Student: The target is a UspA domain-containing protein from an unclassified Micavibrio, possibly just one domain of it.

Its sequence: MDEIERAEEKLMIKDGGVYLLVVDQSSEFKNALRTAAAYASSHNAHVALLEVIEEPGFQQWGAVEAQMIQEARKKSEEHLWDAAQLLYDIGCPYPSFYIEAGNSQEALLRVLDDDHDVRALVLAASPSSNPLISYFSGKGLSNLKVPLFIIPE

The starting 66-residue minibinder: MIEIKEIKPGSYEIVIDPEELKKNPEKPKIHYVQFPNGKLDPADEKLIEDFGKAALEVAKELLKEQ

The predicted pose of the binder on its target:
Amino acid sequence: MDEIERAEEKLMIKDGGVYLLVVDQSSEFKNALRTAAAYASSHNAHVALLEVIEEPGFQQWGAVEAQMIQEARKKSEEHLWDAAQLLYDIGCPYPSFYIEAGNSQEALLRVLDDDHDVRALVLAASPSSNPLISYFSGKGLSNLKVPLFIIPE
Amino acid sequence: MIEIKEIKPGSYEIVIDPEELKKNPEKPKIHYVQFPNGKLDPADEKLIEDFGKAALEVAKELLKEQ
């Protein structure tokens, strides 16, 4: 483990751990972000944002697929920086970012398995059913290793 | 004012400021918390209460903006 990696781990770890918020395009996300930020601040916790980008489902190859993925990642970075700016405007530190490709359920579980400092998962409820909420309310409950907080609109 | 109600072991409803929300009954502000394995320790009870307080403060700010 190099010294840069150790320093980053040290800066990311706080007494309250990491509160992981899944980014989506819903209007509820803004309120979820504000609530998670207020809660994390009261517990000296760090906010992390996860956005899952869709991989192409078509039988594309080579440069076309790579270009589509790169454009999706760039768009995701813009969304994450917009959320970070919102946190900054209300006096919160900038969050850390996770950008994962593929299925949102599998990507979320990977992040939870890899980041052992996560203490809470925060999801925004939407007017339509959120598949992550359905998963953890049903067959995926046994895979939930941290408290799940669901914030309404 | 925060009301916390256990629905089933490890699953909680948190109702934010129900008296203020009576004036706008279309949108009750219900937050849900689901704990792994239905088990709570004393720190988990504080976590639910503190989350509800944070949610209440956000709700109050949103009502001021209207």
């Amino acid at each position: 483990m190099d010294e840069i990696e150790r320093a980053e781990e040290k800066l990311m770890i706080k007494d309250g751990g990491v509160y992981l918020l899944v980014v989506d395009q819903s209007s509820e996300f803004k309120n979820a972000l504000r609530t998670a930020a207020a809660y994390a601040s009261s517990h000296n916790a760090h906010v992390a944002l996860l956005e899952v980008i869709e991989e192409p489902g078509f039988q594309q190859w080579g440069a076309v697929e790579a270009q589509m993925i790169q454009e999706a990642r760039k768009k995701s970075e813009e969304h994450l920086w917009d959320a970070a700016q919102l946190l900054y405007d209300i006096g919160c530190p900038y969050p850390s970012f996770y950008i994962e490709a593929g299925n949102s359920q599998e990507a979320l579980l990977r992040v939870l398995d890899d980041d052992h400092d996560v203490r809470a998962l925060v999801l925004a409820a939407s007017p339509s059913s959120n598949p992550l909420i359905s998963y953890f309310s049903g067959k995926g409950l046994s895979n939930l290793k941290v408290p799940l907080f669901i914030i309404p609109e | 004012m925060i009301e916390i109600k256990e629905i089933k072991p490890g699953s909680y409803e948190i109702v934010i400021d129900p008296e203020e929300l009576k004036k706008n009954p279309e949108k009750p502000k219900i937050h849900y918390v689901q704990f792994p394995n239905g088990k709570l320790d004393p720190a988990d009870e504080k976590l639910i209460e503190d989350f509800g307080k944070a949610a209440l403060e956000v709700a109050k700010e949103l009502l001021k903006e209207q």

Where do they meet?

Tutor: The binder's third strand pairs with the target strand spanning L148 to I151, while its helix lies against the target helix bearing R34, Y39 and H43. Every structure and binding outcome here is a computer prediction, not a measurement.

Student: Each mutant edits the parent sequence, the best binder so far. Binder H31 touches target I151 and P152, V33 touches F149, and A54 meets A38 and Y39. Say we introduce H31F, V33D and A54L. Gain, loss or no real change?

Tutor: A large predicted loss, with no reliable pose. Burying a charge against target F149 or crowding the helices could be responsible, but the edits can't be separated.

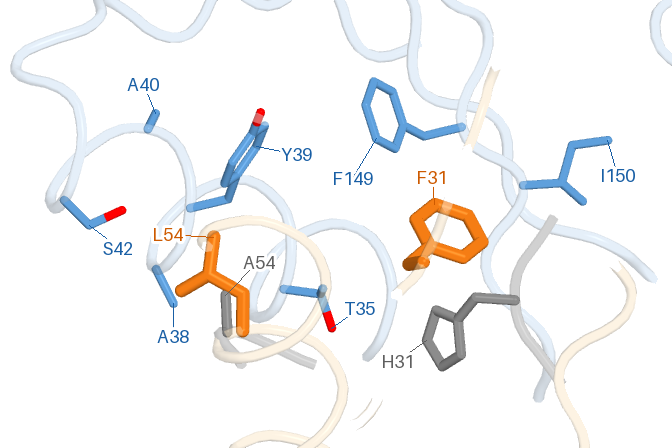
H31F and A54L laid onto the earlier pose near target A38, Y39 and I150, with old side chains gray, new ones orange and target residues blue. Here and below, any dashes link polar atoms that lie close in one sampled model; only those that persist from model to model count as bonds in the text.

Student: Binder D50 rests against target H43 and hydrogen-bonds to it. D50Y: good idea or bad?

Tutor: Bad; predicted binding drops, and the binder's placement becomes uncertain. A bulky ring probably cannot replace that short polar link.

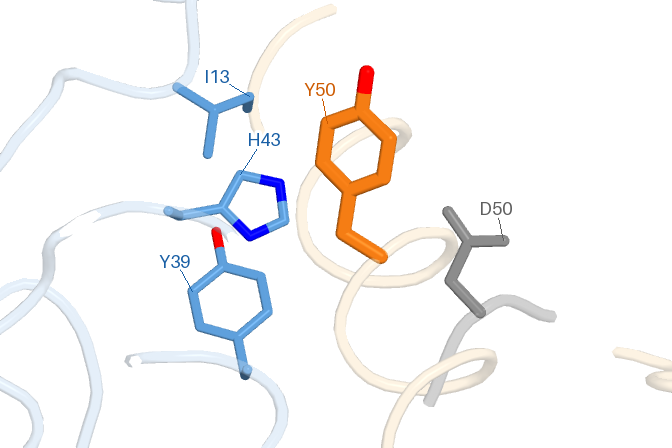
D50Y beside target Y39 and H43.

Student: Binder V33 touches target F149, L47 grazes Y39 and F149, and D50 bonds to H43. True or false: V33I, L47F and D50E would boost predicted affinity.

Tutor: False; predicted affinity falls sharply, and no dependable pose emerges. All three side chains grow, so crowding is plausible despite the conservative chemistry.

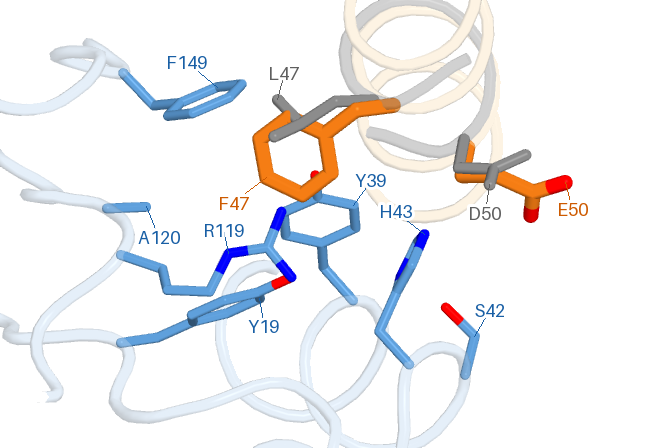
L47F and D50E laid onto the earlier pose near target Y39, H43 and F149.

Student: Binder L62, on the helix, only brushes target N31 and R34. Would you expect L62D to help engagement?

Tutor: Yes, it is predicted to help. D62 forms a salt bridge with target R34, while binder E65 loses its own. Apparently an acid is better placed at 62. This becomes the parent sequence.

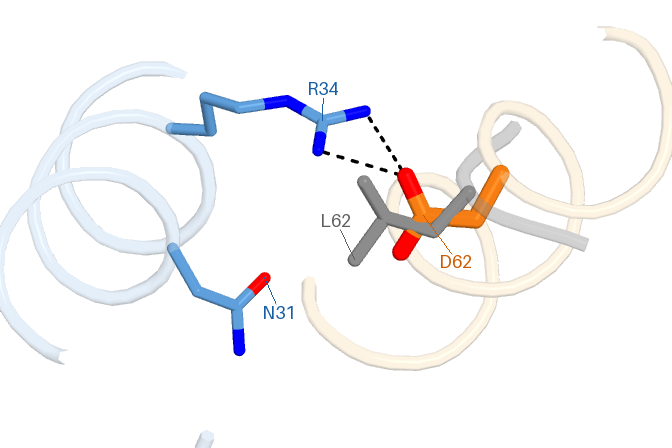
L62D beside target N31 and R34.

Student: Binder D50 now touches target Y39 as well as bonding to H43. How would you describe the impact of D50A?

Tutor: Negative, most likely. Alanine still touches both but cannot make the hydrogen bond. Binder D44 gains a salt bridge to target R119, evidently without compensating. Since shrinking also hurts, aspartate's polar tip seems to matter.

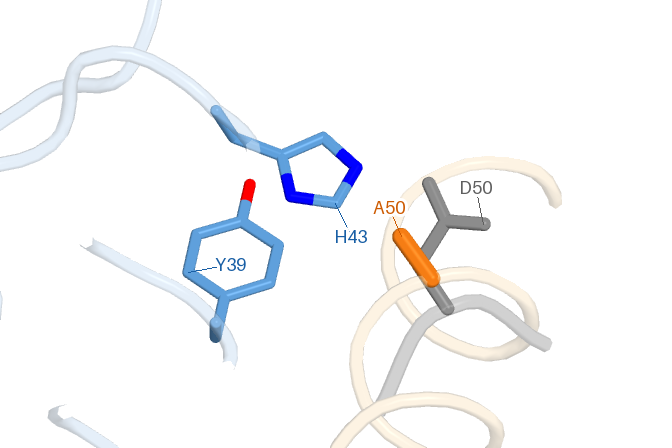
D50A beside target Y39 and H43.

Student: Binder Q34 touches target L141 and L144, L47 has a backbone hydrogen bond to Y39, and F51 nestles among T35, Y39, F149 and I151. Is weaker binding predicted with Q34V, L47Y and F51A?

Tutor: Yes, much weaker binding is predicted. Y47 hydrogen-bonds to target Y19, but A51 loses T35 and I151, and binder D50 loses its bond to H43. Hollowing out the hydrophobic centre may contribute.

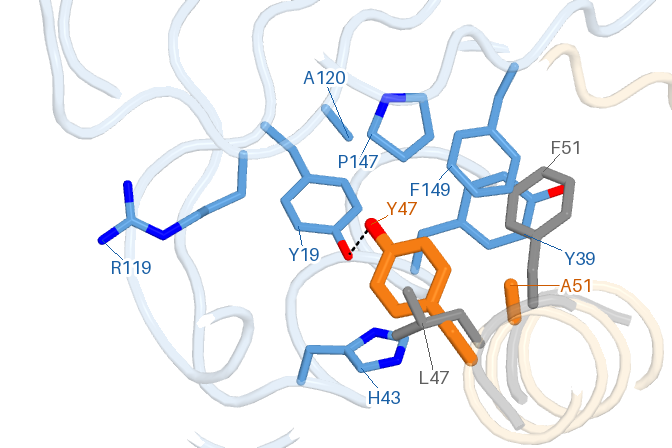
L47Y and F51A near target Y19, Y39 and F149, with the old binder laid onto the new pose.

Student: Binder H31 meets target I151 and P152, V33 meets F149, and F51 fills that centre. Say we make H31Y, V33A and F51L. Gain, loss or neither?

Tutor: No real change is predicted, so the parent sequence stays. Y31 and A33 keep the same partners, and L51 retains target Y39 and F149. Leucine may be large enough to fill the space tolerably.

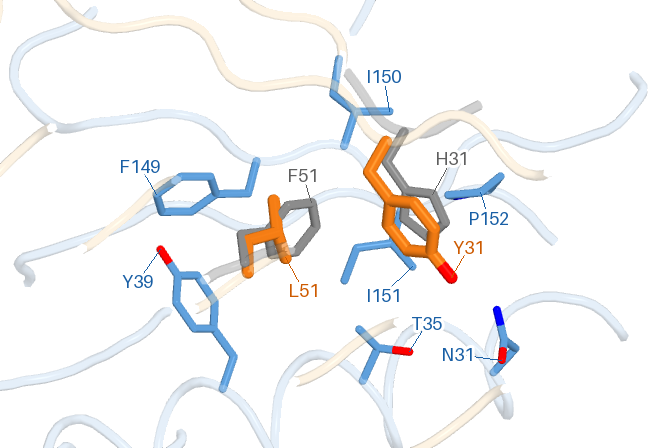
F51L and H31Y near target Y39, F149, I151 and P152.

Student: Binder I2 has no steady contact, Q34 lies against target L141 and L144, and A55 skims T35. I2V, Q34M and A55G: good idea or bad?

Tutor: Good; predicted affinity rises, and all three carry forward. M34 reaches target S137, L141 and L148, keeping the backbone bond to L148. Flexible, nonpolar methionine plausibly suits this leucine-rich patch, though no edit is isolated.

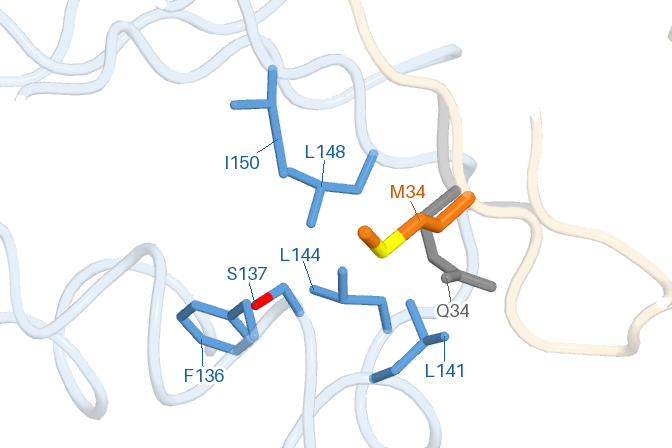
Q34M near target S137, L141 and L148.

Student: Binder H31 now touches target I151, M34 holds that patch, and loop residue P36 meets L141, L144 and V146. True or false: H31W, M34L and P36V would boost predicted affinity.

Tutor: False; computed affinity drops steeply. W31 shifts to target P152, L34 loses the backbone bond to L148, and V36 only grazes L144. The strand pairing and adjoining loop seem to loosen together.

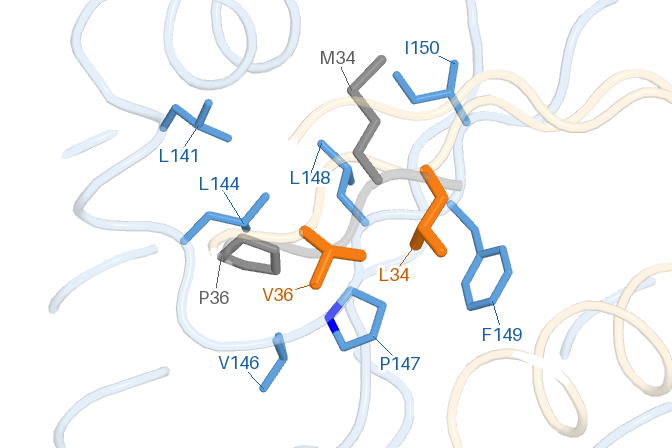
M34L and P36V near target L141, L144 and L148.

Student: Along the binder helix, D50 bonds to target H43, A54 faces A38 and Y39, and V58 touches R34. Would you expect D50I, A54I and V58Q to help?

Tutor: No, they are expected to hinder engagement badly, and no trustworthy pose appears. Replacing D50 already hurts alone, and isoleucine at 54 may wedge the helices apart.

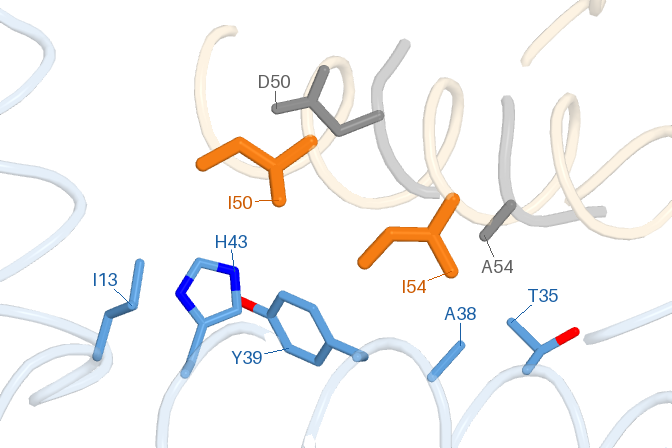
D50I and A54I near target A38, Y39 and H43.

Student: Binder L21 and K64 make no lasting contact, while V33 touches target F149. How would you describe the impact of L21E, V33A and K64A?

Tutor: Positive, most likely, and this becomes the parent sequence. A33 still touches target F149, and binder I14 now joins it, perhaps using the freed room. But V33A also appears in an earlier neutral mutant, so the two non-contacting edits may matter.

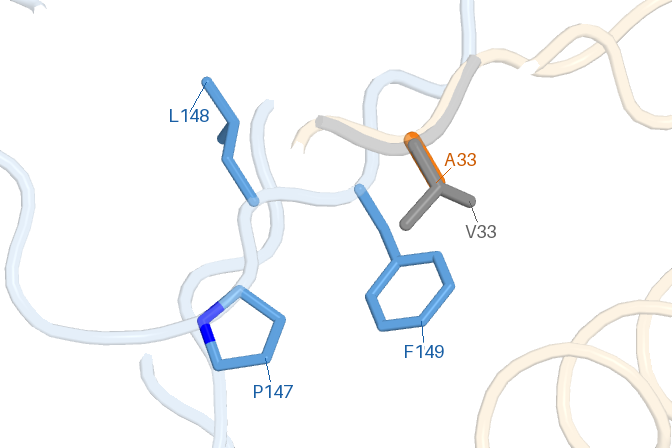
V33A near target L148 and F149.

Student: Binder Y32 pairs its backbone with target I150, and its ring covers I150 and P152. Is weaker binding expected with Y32E?

Tutor: Yes, predicted binding is far weaker. The backbone bond and I150 contact survive, but P152 is lost. Glutamate probably makes a poor cover for this nonpolar surface.

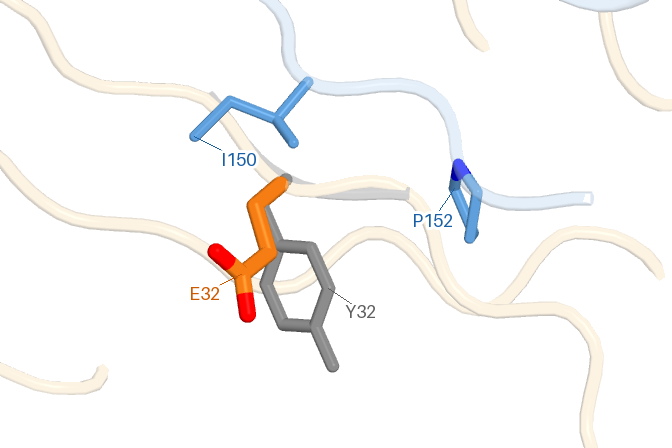
Y32E beside target I150 and P152.

Student: Binder E45, on the helix, has no steady partner. Say we introduce E45L. Gain, loss or neither?

Tutor: No real change in predicted binding, and it isn't kept. Leucine finds no partner either, which probably explains the indifference.

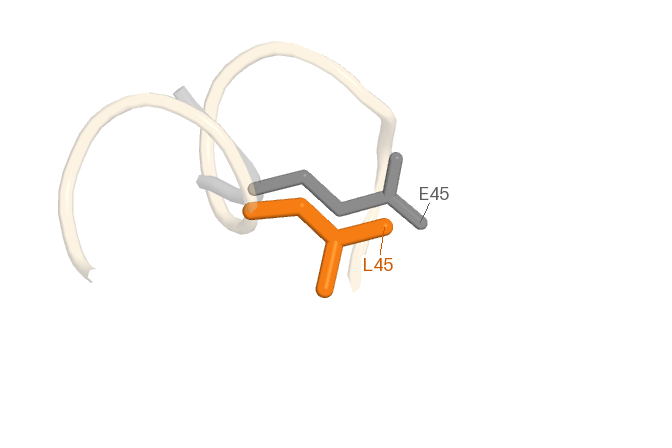
E45L, with no target residue close enough to draw.

Student: Binder K8 and E45 lack stable contacts, and I30 brushes target P152. K8E, I30T and E45L: good idea or bad?

Tutor: Neither; modelled binding holds steady, and the parent sequence stands. T30 just skims target P152 and E153, and the others stay uninvolved, so these positions look peripheral.

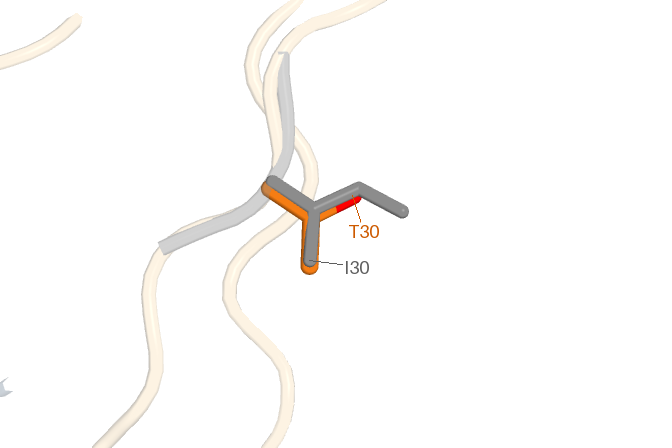
I30T, with no target residue near enough to show.

Student: Binder S11 has no regular partner, I30 brushes target P152, and D62 pairs with R34. True or false: S11E, I30T and D62L would boost predicted affinity.

Tutor: False; predicted affinity falls a long way. L62 rests against target R34 without a salt bridge, and binder E65 resumes its own. Undoing the helpful L62D is the likeliest cause, although S11E could contribute.

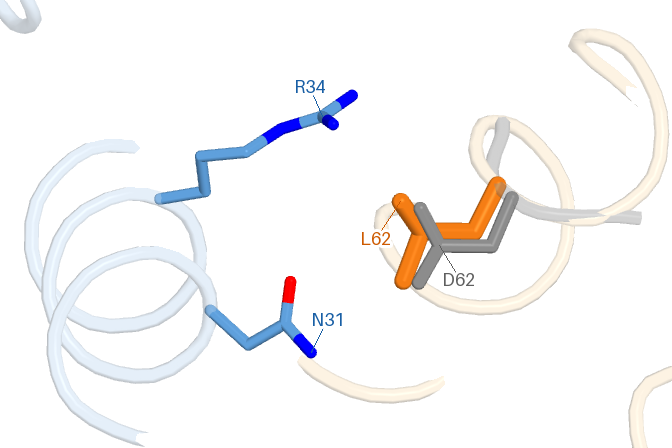
D62L beside target N31 and R34.

Student: Binder Y32 covers target I150 and P152, L47 sits among Y19, Y39, R119 and F149, and E61 forms a salt bridge with R34. Would you expect Y32F, L47I and E61K to help?

Tutor: No, they are predicted to hinder engagement greatly. F32 loses target P152, I47 loses Y19 and Y39, and K61 loses the salt bridge. Lysine may be repelled by R34, but any of the three could be costly.

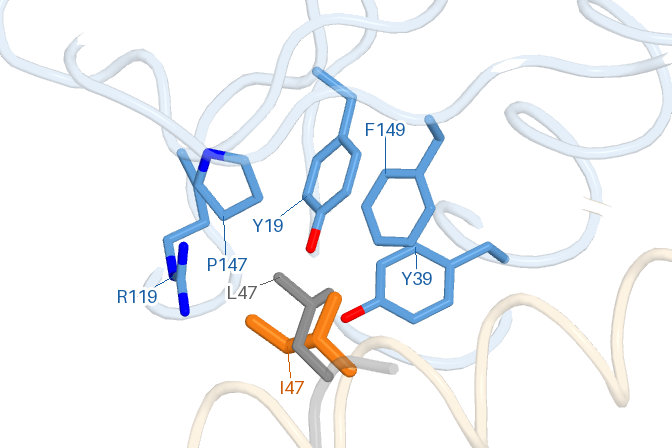
L47I near target Y19, Y39, R119 and F149.

Student: Which design comes out best?

Tutor: The one carrying I2V, L21E, V33A, Q34M, A55G, L62D and K64A. It is predicted to bind far better than the start, with a confidently modelled interface.

Its sequence: MVEIKEIKPGSYEIVIDPEEEKKNPEKPKIHYAMFPNGKLDPADEKLIEDFGKAGLEVAKEDLAEQ

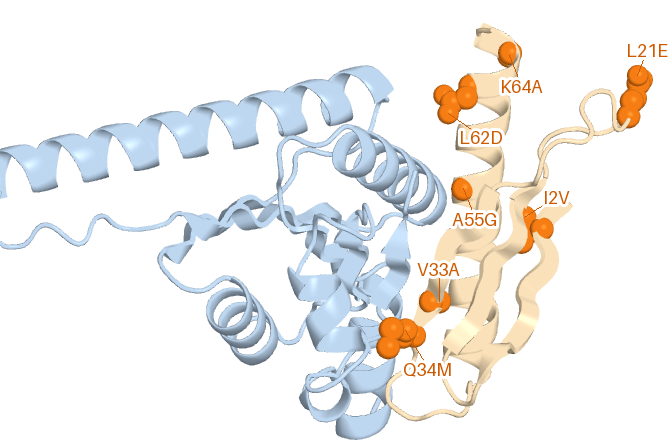
The whole final complex, with the target pale blue, the binder pale orange and side chains changed from the start as orange spheres.

Student: So what does this target want from a binder?

Tutor: The predictions favor a strand whose backbone pairs with target I150 and L148, with tyrosine at binder position 32 covering I150 and P152. Less certainly, they favor alanine at 33, methionine at 34 and proline at 36.

On the binder helix, they favor leucine at 47 and a sizeable hydrophobic residue at 51, against target Y39 and F149. Around that core belong aspartate at 50 for target H43, and acids at 61 and 62 for target R34.

They argue against replacing binder D50, putting an acid at 32 or removing the acids facing target R34. Bulk at 54 and an acid at 33 also look risky, though that evidence comes only from combined edits.